The target is the HTH-type transcriptional regulator EthR from Hyphomicrobiales.

Target sequence: MNKPIGKTDASQKTPVNQPKTARGEATRNAILGAAERVIGAKGYSDASIGHITSEAGVAQGTFYIYFKTKEEVFSELVLEMGRLVRHTISEATQGIENRLEAEKAGLRAFLEFVKAHPDLYRIVQEALFVDPDAYREYYGAFADGYRTGLTEAEAAGQISIGDPDTRAWALMGIARALGEQLVVFNSETPISELVASAYDLIENGIKP

Starting minibinder: MKVEVKVKDGESKKYRVKIKGKEYELSIFVLRNKVIVILKRDGKVLFLASREVEGNKVKLRFEYEGEEIELELEIVE

The two are predicted to dock like this:
Amino acid sequence: MNKPIGKTDASQKTPVNQPKTARGEATRNAILGAAERVIGAKGYSDASIGHITSEAGVAQGTFYIYFKTKEEVFSELVLEMGRLVRHTISEATQGIENRLEAEKAGLRAFLEFVKAHPDLYRIVQEALFVDPDAYREYYGAFADGYRTGLTEAEAAGQISIGDPDTRAWALMGIARALGEQLVVFNSETPISELVASAYDLIENGIKP
Amino acid sequence: MKVEVKVKDGESKKYRVKIKGKEYELSIFVLRNKVIVILKRDGKVLFLASREVEGNKVKLRFEYEGEEIELELEIVE
Repeated sequence: MNKPIGKTDASQKTPVNQPKTARGEATRNAILGAAERVIGAKGYSDASIGHITSEAGVAQGTFYIYFKTKEEVFSELVLEMGRLVRHTISEATQGIENRLEAEKAGLRAFLEFVKAHPDLYRIVQEALFVDPDAYREYYGAFADGYRTGLTEAEAAGQISIGDPDTRAWALMGIARALGEQLVVFNSETPISELVASAYDLIENGIKP
Repeated sequence: MKVEVKVKDGESKKYRVKIKGKEYELSIFVLRNKVIVILKRDGKVLFLASREVEGNKVKLRFEYEGEEIELELEIVE
């Protein structure tokens, strides 16, 4: 009839961090891909772990094998975005001796990337509130990259003397704003025209 | 044309490829489910694409100046 209440087998606690296998890595990556799509579409607050596991095609308990929280998944996506974008820009600009041409190539590469991955772009913007440390690291790394390149270009006489820190943040600001125009405001302007117009402004200003 | 590549997750590899008699640099970067493909000549990016992929053995196709390029990609460890 009824089993006694209160008896507990001595259960063994399984370590939280089990060694990963190829199958476990595939499952973890499926959860990350699902989280990218779900969080990108709904926003962090409206995306549930249930939405993510349903999208990934896994049981809800499976999520907790790989991640402790939704924030942990979110933060990993921000870090992945940073690696993808920095690599893409670095490769696109490698070997370009003229600084302004390197800057144009980098901006084009960035805009092509965010247009192809709008969910990741939206996720990084939310990081200001969800994971401010990841947000600061993401943009800090890009500012550092710009500053390094501008400092070298100035030393080589390719650009005018100026504050490389302010210039780095201004250039990054232009890139970010144009990315937002493409992804959030659905601009239909070809990326080549966006880059050309941005660098016309940078090179020539708006004076008559 | 067909290019066979093996790239470790989180890393990139570069290949020299010949298209209509000209040499190009093909760069493949893989991170989890994303593959970034960049084709360059003389330091100038001529083609850039990013694709989402599934599994560790993948065929990707893209076109440059009328030439179809097929990547047979194996993502290792």

All structures here, and all gains, losses and neutral outcomes, are computed rather than measured.

## Variant 1

Are the binder mutations R32Y and K40R bad news for binding?

Result: Yes, predicted binding suffers badly. Originally, binder Arg32 forms salt bridges with target Glu36 and Glu80, and binder Lys40 with target Glu91. The mutant cannot be placed reliably, so its contacts are unknown. The starting design remains the baseline.

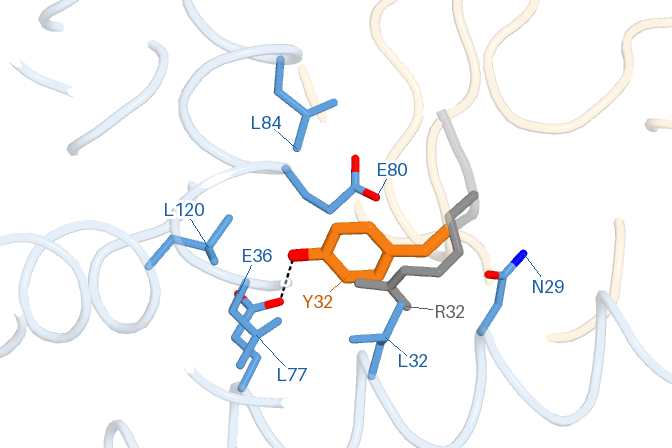
R32Y, with the old side chain in gray, the new in orange, and target residues including Glu36 and Glu80 in blue. Here and below, any dashes link polar atoms that lie close in one sampled model; some don't hold up in repeat predictions, and the text doesn't count them.

## Variant 2

Quick check on I36M: gain, loss, or wash?

Result: A predicted loss. In strand 4, Ile36 rests against target Leu84, Thr88 and Phe113. Methionine loses Leu84, and binder Lys40 loses its salt bridge, suggesting that the branched isoleucine seats this strand better.

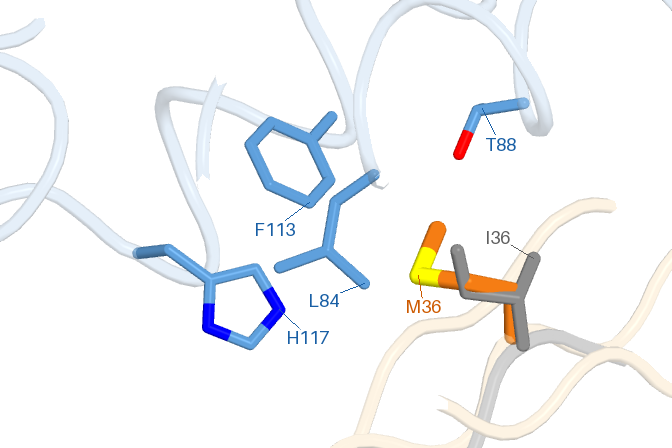
I36M beside target Leu84, Thr88 and Phe113.

## Variant 3

How does E77D rate: helpful, harmful, or neutral?

Result: Neutral, by prediction. Neither acidic side chain at the binder's tail keeps contact with the target.

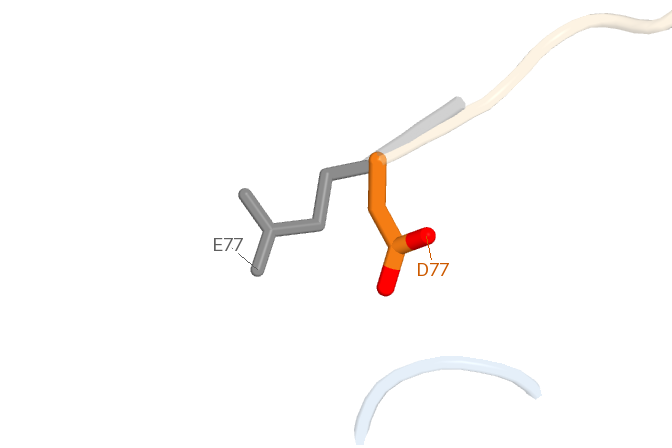
E77D, with no target residue close enough to draw.

## Variant 4

Would R32Y with G43N tighten or loosen the grip?

Result: Loosen it, as modelled. Both mutations sit in loops. Tyr32 hydrogen-bonds to target Glu76 and Arg83 but forfeits arginine's salt bridges, while Asn43 reaches target Gly95. The lost charge may outweigh the new contacts.

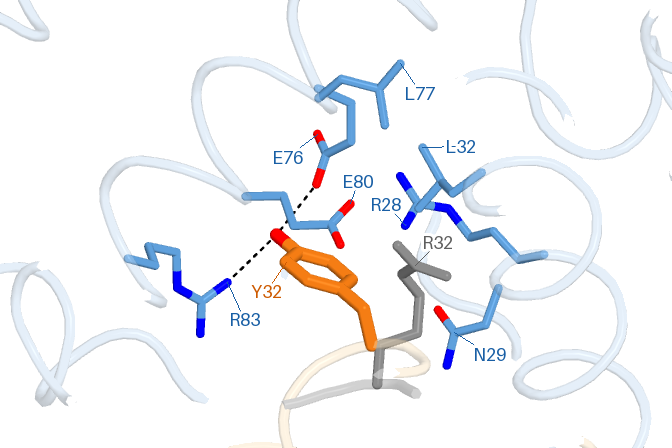
R32Y near target Glu76, Glu80 and Arg83.

## Variant 5

What consequence does I69V have for binding?

Result: Essentially none is predicted. Neither isoleucine nor the smaller valine engages the target from strand 7.

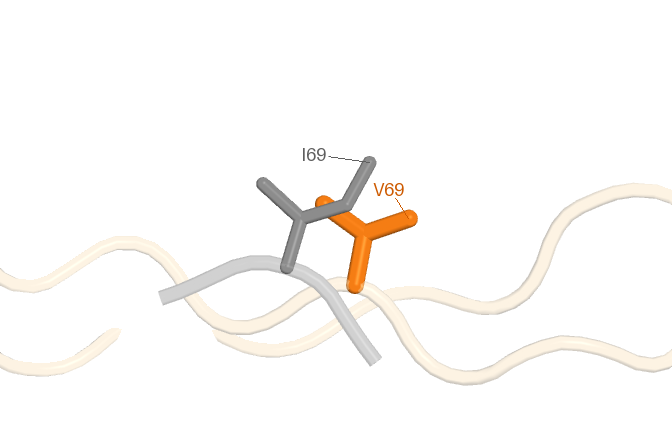
I69V, with no target residue within drawing range.

## Variant 6

Is K14R with K40R favourable or unfavourable?

Result: Unfavourable, in the prediction. In strand 2, Arg14 preserves lysine's links to target Glu91 and Gln94. In strand 4, Arg40 keeps the hydrogen bonds to their backbone but loses the Glu91 salt bridge, and the binder shifts. That lost bridge is a plausible cause, though neither mutation is tested alone.

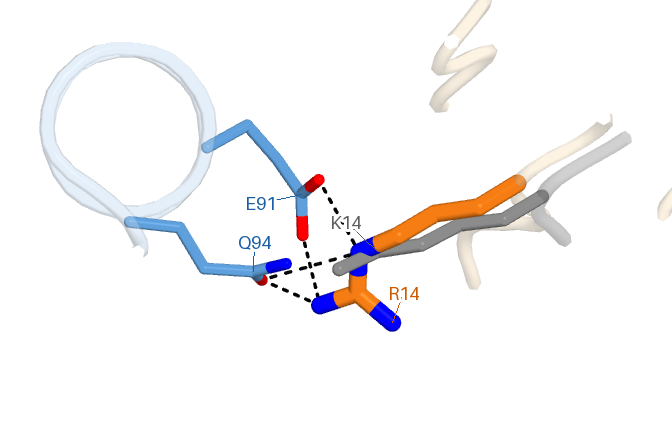
K14R beside target Glu91 and Gln94.

## Variant 7

Is R32Y with K44E bad news for binding?

Result: Yes, modelled binding suffers. Tyr32 offers target Glu36 a hydrogen bond in place of arginine's salt bridges, and the binder moves. Binder position 44 has no lasting contact either way. The acidic target patch seems to prefer a positive partner.

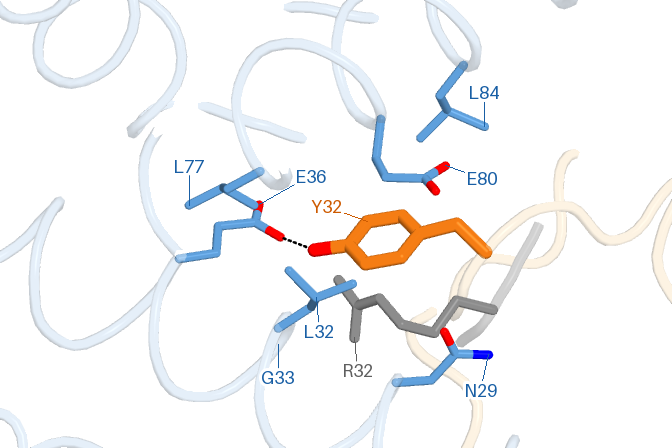
R32Y near target Leu32, Glu36 and Glu80.

## Variant 8

Quick check on K40M: gain, loss, or wash?

Result: A computed loss. Methionine resembles lysine in shape but lacks its charged amino group. The salt bridge to target Glu91 disappears, as do hydrogen bonds to the backbone of Glu91 and Gln94. This single mutation suggests that lysine's tip is what matters.

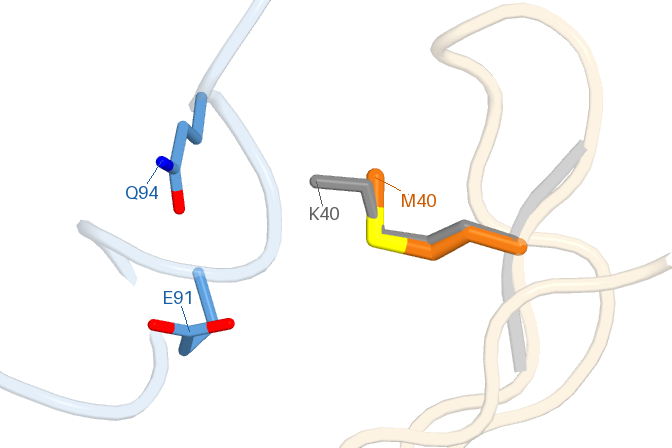
K40M beside target Glu91 and Gln94.

## Variant 9

How does K44E alone rate: helpful, harmful, or neutral?

Result: Predicted to be neutral. This strand 5 position makes no stable target contact with either charge, which points to R32Y as the problem in variant 7.

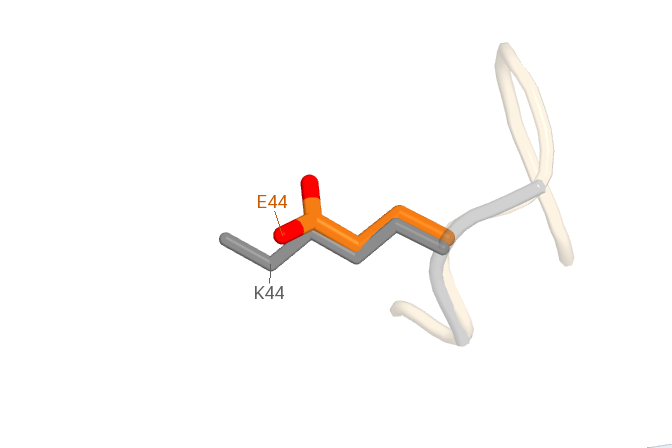
K44E, with no target residue near enough to show.

## Variant 10

Would K8D with I36A tighten or loosen the grip?

Result: The predicted grip loosens greatly. Binder position 8, in strand 1, stays disengaged. Ala36 loses target Leu84 and Phe113 and only grazes Thr88; the binder shifts and its Lys40 salt bridge breaks. Lost hydrophobic bulk at position 36 is the likelier cause.

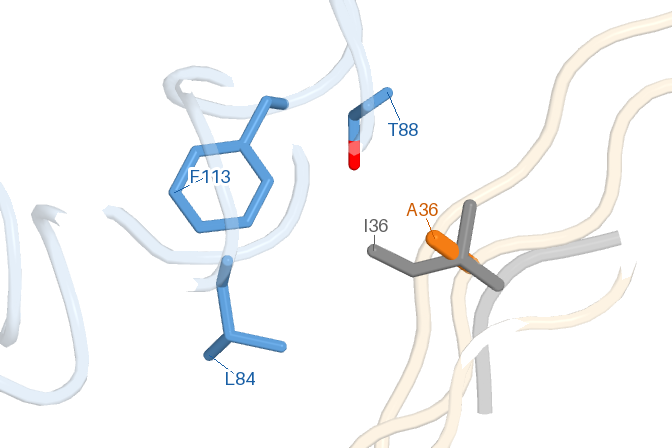
I36A near target Leu84, Thr88 and Phe113.

## Variant 11

What do G10A and K40Y together do to binding?

Result: Predicted binding becomes much weaker. In strand 2, Ala10 loses glycine's backbone hydrogen bond to target Arg83. Tyr40 hydrogen-bonds to target Glu91 but cannot form a salt bridge. Either loss could contribute.

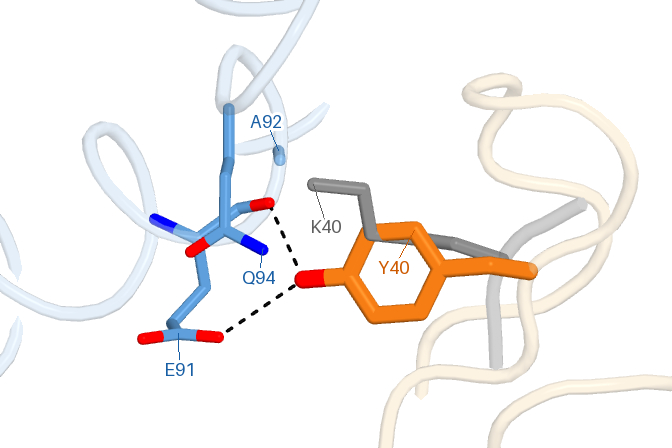
K40Y beside target Glu91, Ala92 and Gln94.

## Variant 12

Is L31I with K40R favourable or unfavourable?

Result: Strongly unfavourable, as computed. In strand 3, Ile31 touches target Glu80, Arg83 and Leu84, just as leucine does. Arg40 again misses the salt bridge to target Glu91, hinting that geometry matters as well as charge. The contacts do not explain the size of the drop.

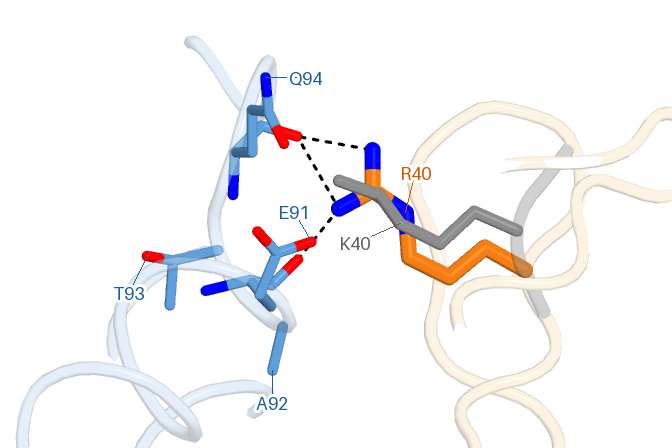
K40R beside target Glu91 and Gln94.

## Variant 13

Is I38F bad news for binding?

Result: No, good news: predicted binding rises. In strand 4, Ile38 lies against target Glu91, while phenylalanine also reaches Thr88. Binder Ser27 gains a hydrogen bond to Glu91. The broader ring probably covers this target helix better, although binder Lys34 and Ile36 give up some packing. I38F enters the baseline.

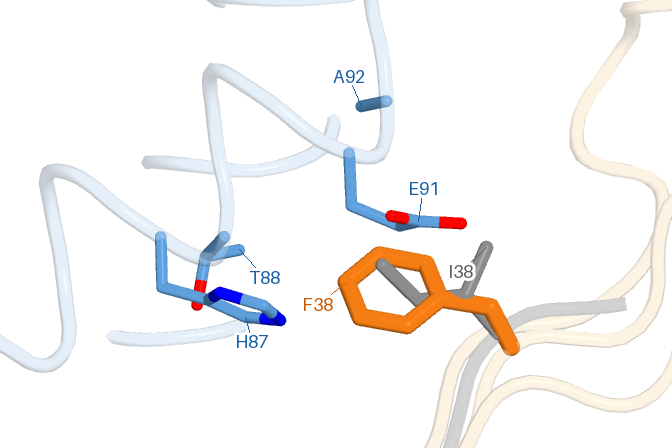
I38F near target Thr88, Glu91 and Ala92.

## Variant 14

Quick check on L48F with R51K: gain, loss, or wash?

Result: A predicted gain. In strand 5, Phe48 trades leucine's contact with target Ala109 for Thr88, Glu112 and Phe113. Binder position 51 only brushes target His117, before and after. Aromatic packing is the likelier explanation, though it is not isolated. Both mutations join the baseline.

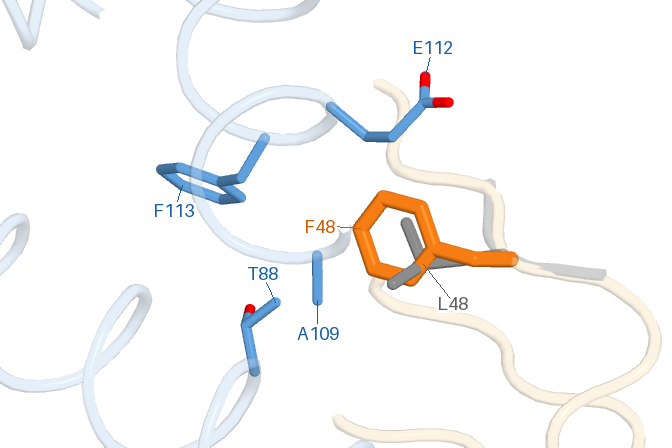
L48F among target Thr88, Ala109, Glu112 and Phe113.

## Variant 15

How does G43N rate: helpful, harmful, or neutral?

Result: Helpful, by prediction. Gly43 merely skims target Gln94 and Ile96. Asparagine settles against Gly95 in that target loop and hydrogen-bonds to its backbone, a natural partner for an amide. In variant 4, R32Y probably masked this benefit, although the baseline differs. G43N is kept.

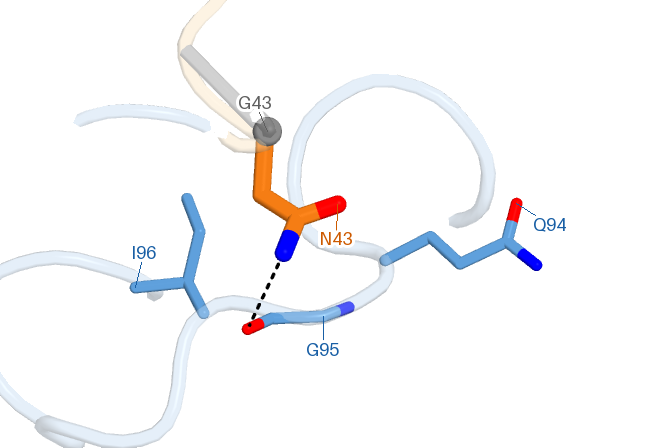
G43N beside target Gln94, Gly95 and Ile96.

## Variant 16

Would F38I tighten or loosen the grip?

Result: Loosen it, as modelled. In this baseline, Phe38 spans target Thr88, Glu91, Ala92 and Ala109. Isoleucine retains only Glu91, and binder Ser27 loses its hydrogen bond, supporting the reading of variant 13. Phe38 stays.

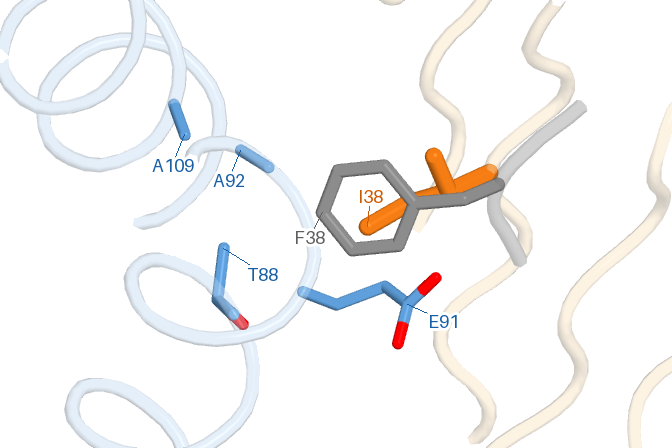
F38I near target Thr88, Glu91, Ala92 and Ala109.

## What the predictions favour

The best design, variant 15, carries I38F, G43N, L48F and R51K and is predicted to be far better than the start.

Final sequence: MKVEVKVKDGESKKYRVKIKGKEYELSIFVLRNKVIVFLKRDNKVLFFASKEVEGNKVKLRFEYEGEEIELELEIVE

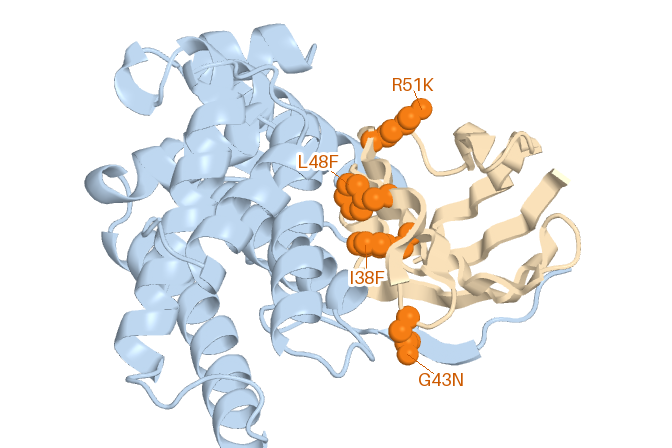
The final complex, with the target pale blue, the binder pale orange, and side chains that differ from the start as orange spheres.

The predictions favour a hydrophobic centre on the binder's sheet: phenylalanine at 38, probably another at 48, and isoleucine at 36, together covering target Thr88, Ala92, Ala109 and Phe113. Binder Phe29 and Leu31 extend the packing over target Leu84.

Around that centre, they favour specific polar partners: binder Arg32 for target Glu36 and Glu80, binder Lys40 for target Glu91, and binder Asn43 for the backbone of target Gly95. The mutations tried at binder positions 44, 69 and 77 make little difference.

They disfavour tyrosine at 32, methionine or alanine at 36, and every tested replacement of Lys40, even arginine, though among these only I36M and K40M are tested alone. G10A and L31I appear only in strongly unfavourable pairs, so keeping binder Gly10 and Leu31 is the cautious choice.